Q: The target is a DUF538 domain-containing protein from Pinidae, possibly just one domain of it: MALEIKQENNATLVQGEGALDKAIEVIESFGLPGGLLPLQDVYEAGIVEETGEVWIKMKGEVKHYFKKADKNCIYQPLISCKMEKKKMKDIKGVKAKDMLIWVPVNEIVVDDKEPPKVHFKSIGGLSRTFPVEYYARGE

The starting minibinder is: SKNNFSEEEYEKIKEEVKKYAKKEGLSEEGPGFRFLILIFEAGEGDMSWEEFKKRYKEIVKDPSEERLEALREIYEQVKNQ

Structure prediction before any mutation:
Amino acid sequence: MALEIKQENNATLVQGEGALDKAIEVIESFGLPGGLLPLQDVYEAGIVEETGEVWIKMKGEVKHYFKKADKNCIYQPLISCKMEKKKMKDIKGVKAKDMLIWVPVNEIVVDDKEPPKVHFKSIGGLSRTFPVEYYARGE
Amino acid sequence: SKNNFSEEEYEKIKEEVKKYAKKEGLSEEGPGFRFLILIFEAGEGDMSWEEFKKRYKEIVKDPSEERLEALREIYEQVKNQ
């Protein structure tokens, strides 16, 4: 049995100290705000450039409160998604608290409106919309 | 023992969901609003997983197996107070 998961051909992988910066750089390179995932203790991040598939590994679960959005989110140790221009889809490992329960966030999209808005889409047709600035780095 | 709600109780649930929807920018005429009501109903009553799943399918057509797995996790949260 192959003991090392072969990174899909054309994958870029960063392990250790540079992994956090790589993850944020990838998110921003697709036109999304860098604070969308308030990552902590990231020890691995990777992307398959051809497909846009991304994964991010943290040492533990992270709970974060986005003050401007007044939203609590939880990030699992493994986050994965598929990146497209201004879009993060097929998200796994991200949940937002809605009415006392944690609801999976499936897709995040930045629109072209003035000013631009970010849309968080969840199971059941739930959608949340906020100014993109609410999710800038350091927020 | 709380499988059904009086009209008064149901209207109270709808009003709370309306306040939340307005605060969060959710359309009261979209599937998300109906899903939030379903979540409240399941938490207040004795709704089974099969009933919850059936009600969800009235809101979202032809959910994938992956979506149903996520839905099950939501149901478990609602029932595991």

A: Every structure and outcome here is a prediction, and none rests on a binding measurement.

Q: The first round swaps E24K and F35I in the binder. E24, in helix 1, forms salt bridges with target K71 and R128; F35, in helix 2, rests on target I123, G124 and L126. Would this variant be expected to beat the starting design?

A: Probably not; it would fall far short, so the start remains the reference. No reliable binding pose emerges. Lysine may repel the positive pair, and isoleucine may cover less surface, but their effects can't be separated.

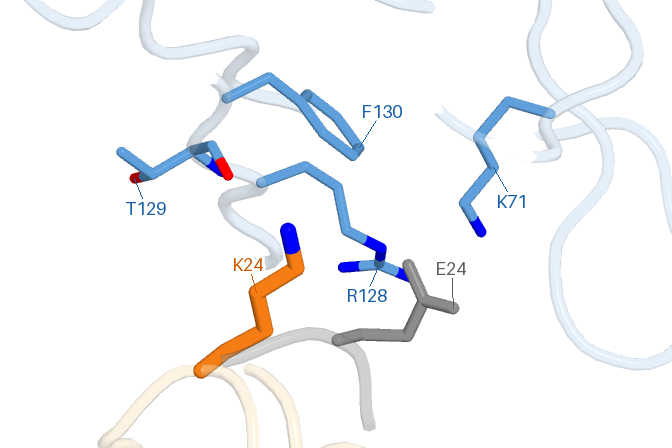
Binder E24K, laid onto the earlier pose near target K71 and R128, with the old side chain gray, the new one orange and target residues blue. In every panel, a dashed line is a polar contact in that particular model; the text counts only contacts that most of the models share.

Q: Next come E24F and Q77E. Q77, in helix 4, lies against target I101 and W102 and hydrogen-bonds to the W102 backbone. Is predicted binding left intact?

A: No, it is severely impaired, and the pose is uncertain. Phenylalanine cannot pair with the target's charges, while glutamate lacks glutamine's hydrogen-bond donor. Either could matter.

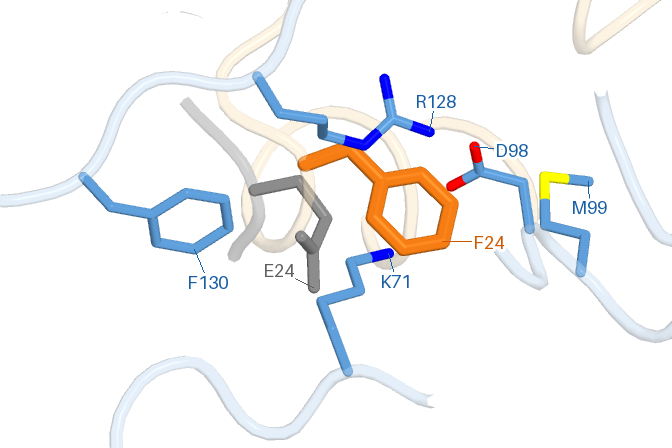
E24F, laid onto the earlier pose near target K71 and R128.

Q: Y20, in helix 1, touches target D98 and M99 and hydrogen-bonds to D98 and R128. E66, in helix 4, forms a salt bridge with target K92. Good or bad for predicted binding: Y20R with E66Q?

A: Bad, with no dependable pose. Arginine would bring positive charge near target R128, and glutamine gives up the charge pairing with K92; both are plausible costs.

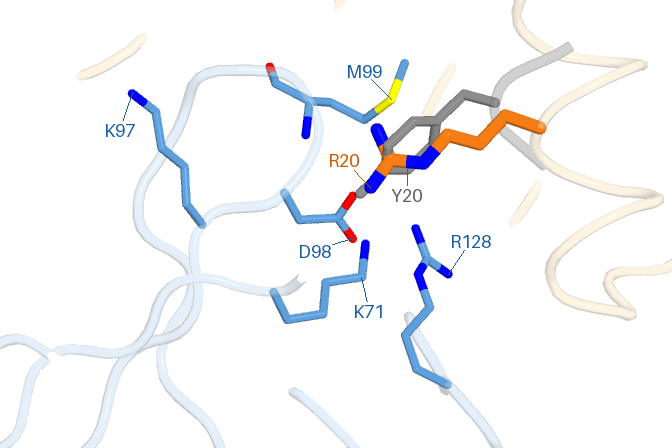
Y20R near target D98, M99 and R128.

Q: Suppose E66R alone were built, replacing that partner of target K92. Would it be expected to outdo the reference?

A: Probably not; it would fall short. Its placement is uncertain, but the likely trouble is an attraction to K92 turned into repulsion.

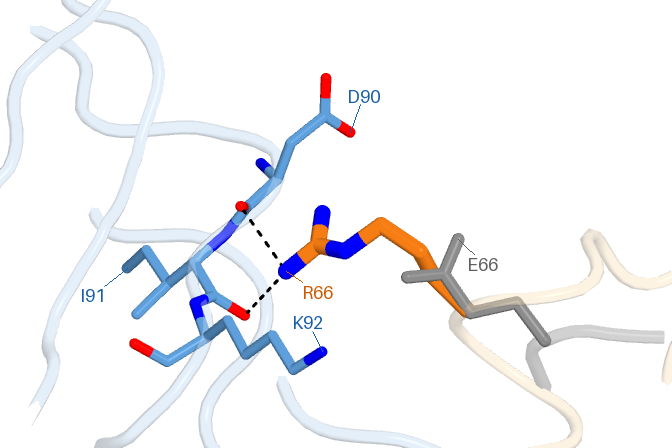
E66R near target K92.

Q: Now E66R comes with F35W, changing the ring that lies on target I123, G124 and L126. Does modelled binding hold up?

A: No, it suffers badly, again without a trustworthy pose. The drop exceeds that for E66R alone, suggesting that tryptophan adds harm, perhaps by being too bulky here.

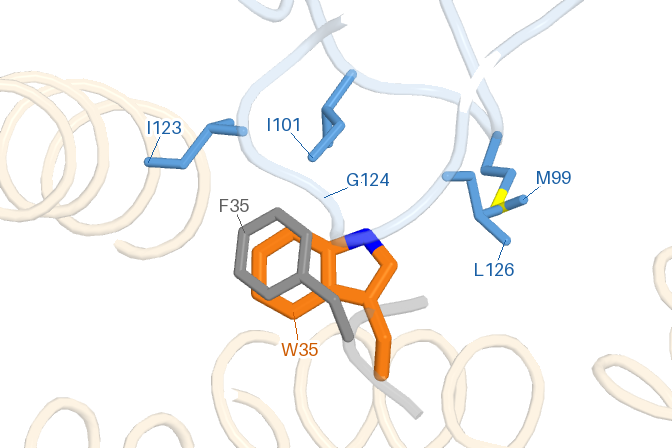
F35W near target I123, G124 and L126.

Q: Y20F removes the hydroxyl that reaches target D98 and R128, and F35L replaces the ring beside target I123. Good or bad for computed binding?

A: Very bad, and no pose is convincing. Both swaps look conservative, yet one loses hydrogen bonding and the other a broad, flat face. Their shares of the loss are unknown.

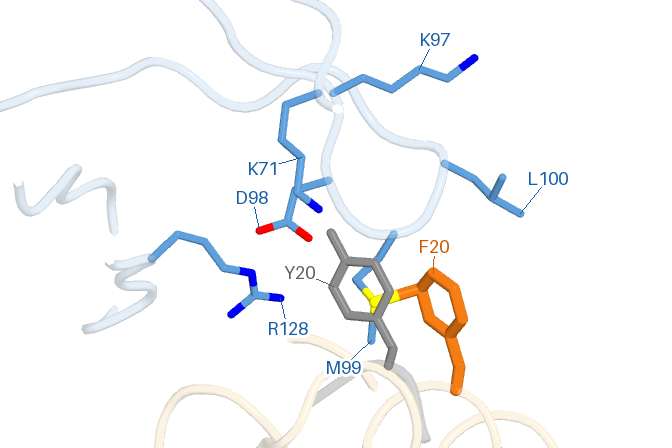
Y20F near target D98, M99 and R128.

Q: A70, in the binder's helix 4, only grazes target P104 and I123. Would an A70Q variant be predicted to bind better than the reference?

A: Most likely, yes, and it becomes the new reference. Glutamine settles against P104, apparently filling space that alanine is too short to reach.

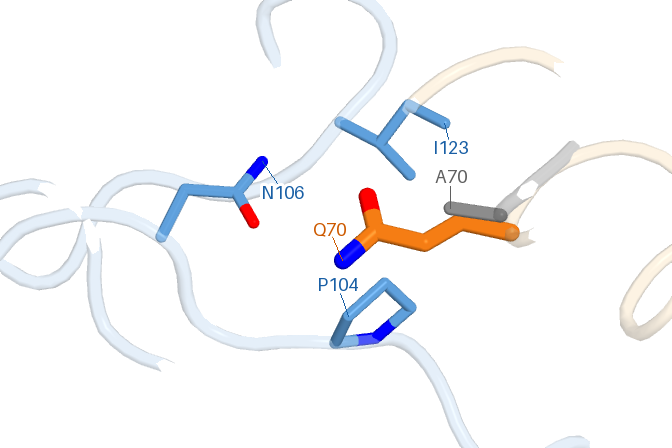
A70Q near target P104, N106 and I123.

Q: The next round has Q70K and Q77K, replacing the glutamines that meet target P104 and W102. Does predicted binding survive?

A: No, it is heavily impaired, with no reliable pose. Lysine is a poor substitute for a neutral amide, and added positive charge may be unwelcome on this lysine-rich face. Neither swap is isolated.

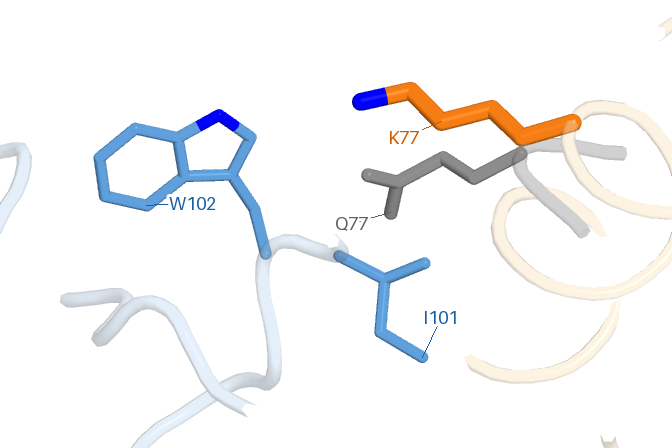
Q77K, laid onto the earlier pose near target I101 and W102.

Q: Q77R by itself changes the residue that touches target I101 and bonds to the W102 backbone. Good or bad for modelled binding?

A: Very bad. Arginine makes no lasting target contact, and a new one between binder V17 and target M99 doesn't compensate. Glutamine's length and amide probably suit that backbone site closely.

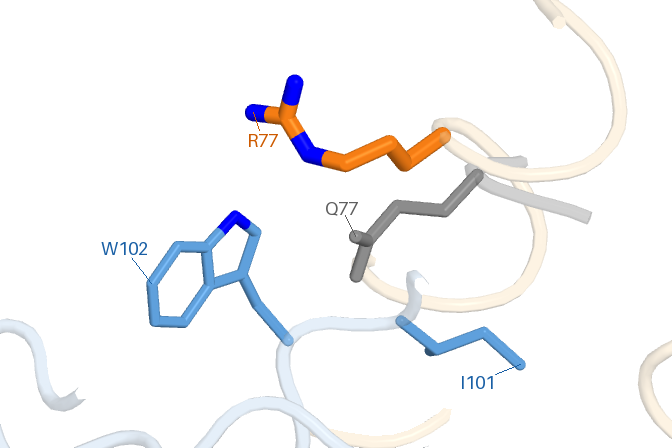
Q77R near target I101 and W102.

Q: Consider E66F with R67E in helix 4. E66 pairs with target K92, and R67 lies against target N106 and I123. Would this variant be expected to surpass the reference?

A: Most likely, yes, and both swaps are carried forward. F66 leans on K92 and E67 on I123, though binder L26 loses touch with target R128. The salt bridge is evidently dispensable. A ring along lysine's chain might help, as might removing arginine's positive charge.

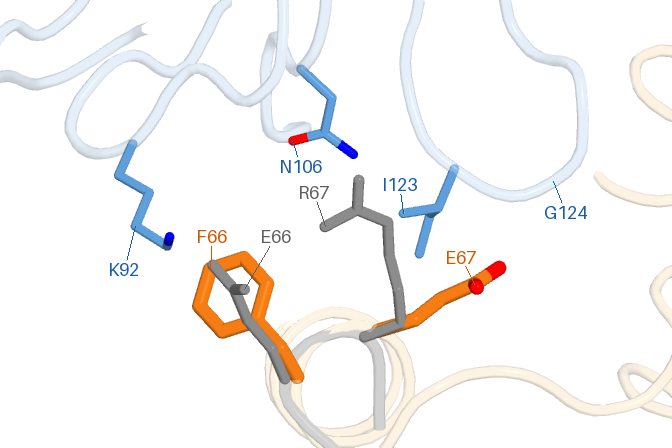
R67E and E66F near target K92, N106 and I123.

Q: Then L26I and G43I. Loop residue L26 now just brushes target G125 and S127, and G43, in helix 2, has no stable contact. Is predicted binding preserved?

A: Yes, and it improves, so both join the reference. I26 sits against target L126 and R128, and I43 reaches target I101. Binder F35 slips off L126 and I39 largely off I101, but the new greasy contacts plausibly outweigh that. The credit belongs to the pair.

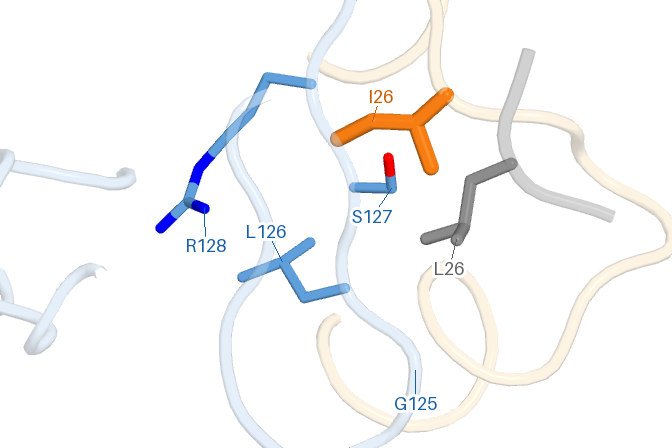
L26I near target L126 and R128.

Q: In this reference, Y20 hydrogen-bonds to target K71 and D98 and rests on D98 and M99. Good or bad for computed binding: Y20M?

A: Bad. Methionine keeps only the M99 contact, and binder K23 loses its salt bridge to target D70. Greasy packing alone seems unable to replace tyrosine's ring and hydroxyl.

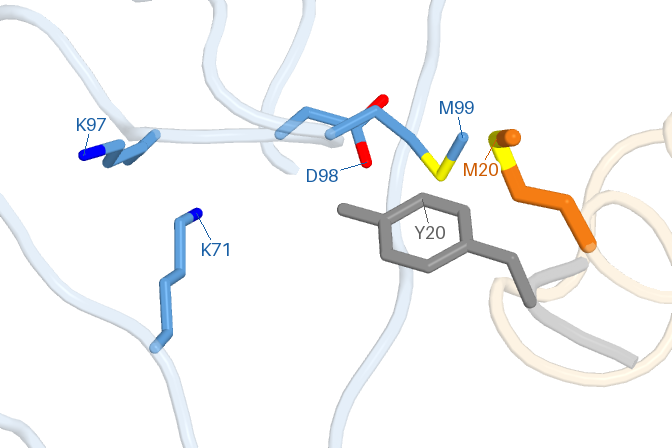
Y20M near target K71, D98 and M99.

Q: Y20D replaces that same tyrosine, together with G25T, at a loop glycine that skims target S127 and T129. If built, would it be expected to beat the reference?

A: Probably not; it would trail far behind. D20 gains a salt bridge to target R128 but loses tyrosine's contacts, T25 finds no steady partner, and binder K23 parts from target D70. Aspartate may be too short, or threonine may strain the loop.

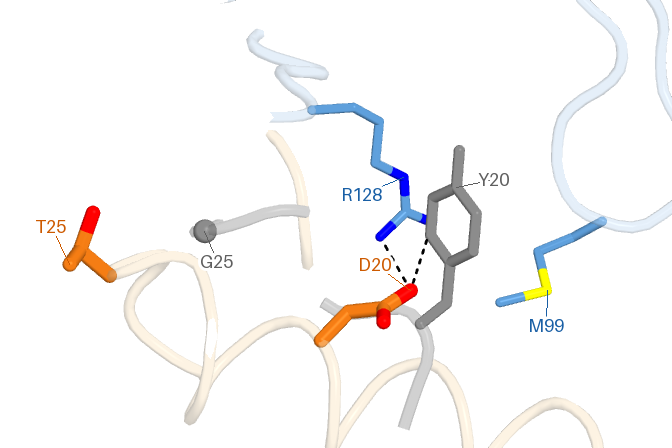
Y20D and G25T near target M99 and R128, with the old binder laid onto the new pose.

Q: I59, in helix 3, has only glancing contact with target G124, while Q77 holds target I101 and W102. Do I59V and Q77V leave modelled binding intact?

A: No, they impair it greatly. V59 still grazes G124, but V77 loses hold of the target. Valine cannot make the backbone hydrogen bond, making Q77V the likelier cause, though it isn't isolated.

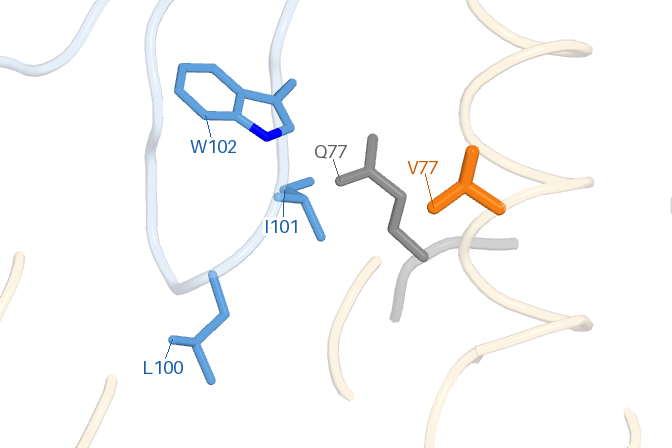
Q77V near target I101 and W102.

Q: E24 now touches target K71 and R128, forms a salt bridge with K71 and sits near the like charge of target D98. V78, in helix 4, meets target I101. Good or bad for predicted binding: E24Q with V78F?

A: Neither good nor bad, so the reference stays. Q24 hydrogen-bonds to target K71 and the A69 backbone and lies against R128 and F130. F78 hardly reaches I101, and binder I43 loses it. Glutamine may trade a salt bridge for relief from D98, or the two swaps may offset each other.

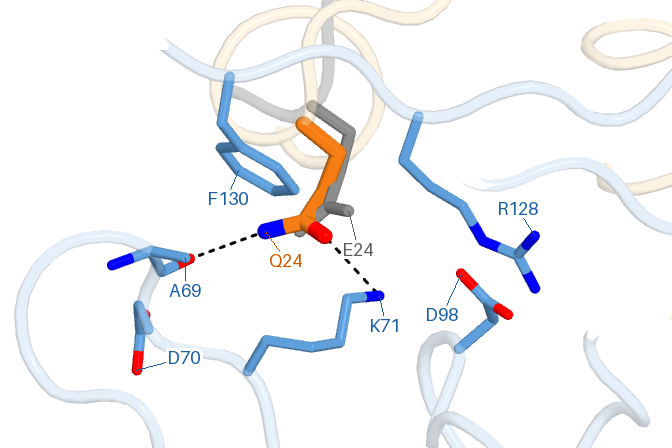
E24Q near target A69, K71, D98, R128 and F130.

Q: I39, in helix 2, only brushes target I101, and E67 rests on target I123. Would a variant with I39Y and E67S be predicted to win?

A: Probably not; it would fall well short. Y39 touches target M99 and I101 and bonds to the M99 backbone, but S67 loses contact, and binder Y20 loses its bond to target K71. The larger ring may displace helix 1, or serine may be too small. More contacts at one position need not help the whole.

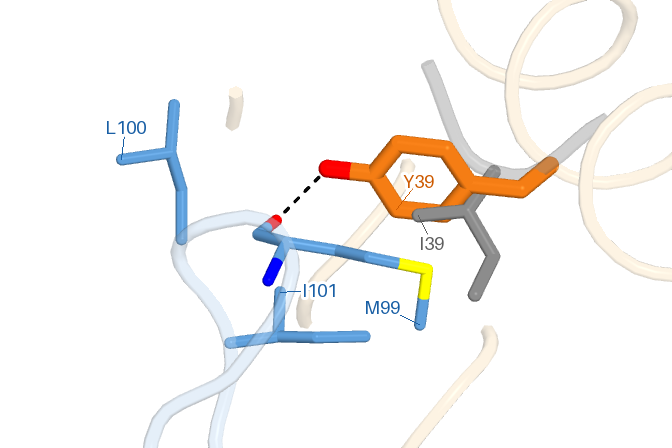
I39Y near target M99 and I101.

Q: I26 nestles against target L126 and R128, and F66 now lightly touches target K92 and N106. Is computed binding intact after I26E and F66S?

A: No, it is much weaker. E26 forms a salt bridge with R128 but gives up isoleucine's packing, and S66 makes no steady contact. Binder Y20 and K23 also lose bonds to target K71 and D70. The charge pair probably cannot repay the lost packing, though either swap may contribute.

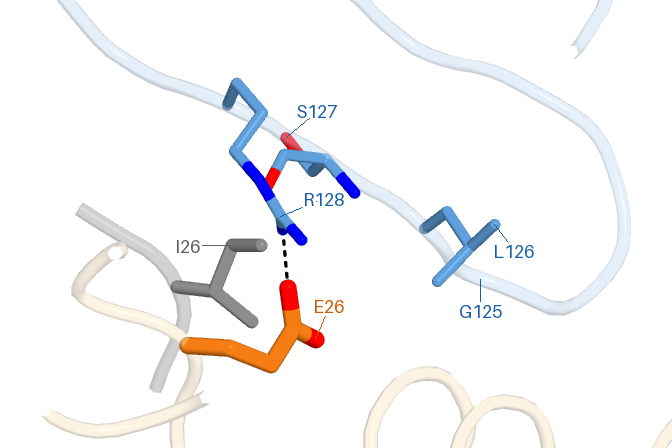
I26E near target L126 and R128.

Q: Which design comes out best overall?

A: The one carrying L26I, G43I, E66F, R67E and A70Q. It has a confidently modelled interface and is predicted to bind far better than the start: SKNNFSEEEYEKIKEEVKKYAKKEGISEEGPGFRFLILIFEAIEGDMSWEEFKKRYKEIVKDPSEFELEQLREIYEQVKNQ

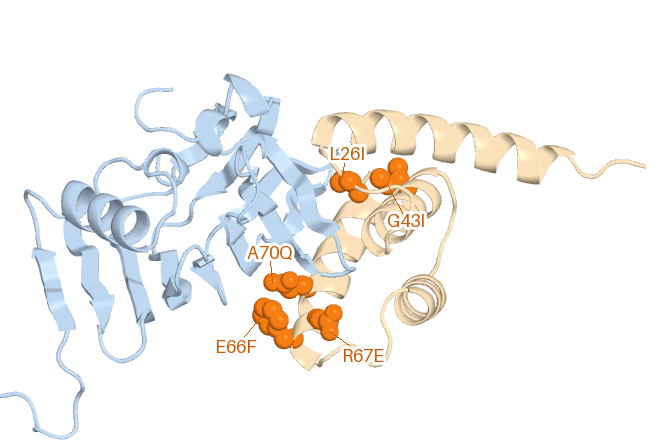
The final complex, with the target pale blue, the binder pale orange and side chains that differ from the start as orange spheres.

Q: What does this target want from a binder?

A: The predictions favor a hydrophobic center with well-placed polar groups around it. Binder F35, Y56, L71 and I74 cover target I123, with F35, Y56 and V60 over G124. I43, I74 and V78 gather on target I101, V17 and F40 on M99, and I26 and L36 on L126. Phenylalanine looks safest at 35, although its replacements never appear alone.

The best-supported polar choices are glutamine at 77 for the target's W102 backbone, tyrosine at 20 for K71 and D98, and glutamine at 70 for P104, where it also bonds to N106 in the final model. Binder K23 pairs with target D70. Position 24 seems to accept glutamate or glutamine facing K71, and F66 with E67 is favored as a pair.

The predictions argue against arginine at 66 or 77 and, less directly, against lysine at 24, 70 or 77 and extra bulk at 35 or 39. They also discourage giving up a well-fitted side chain at 20 or 26 just to gain a salt bridge with target R128.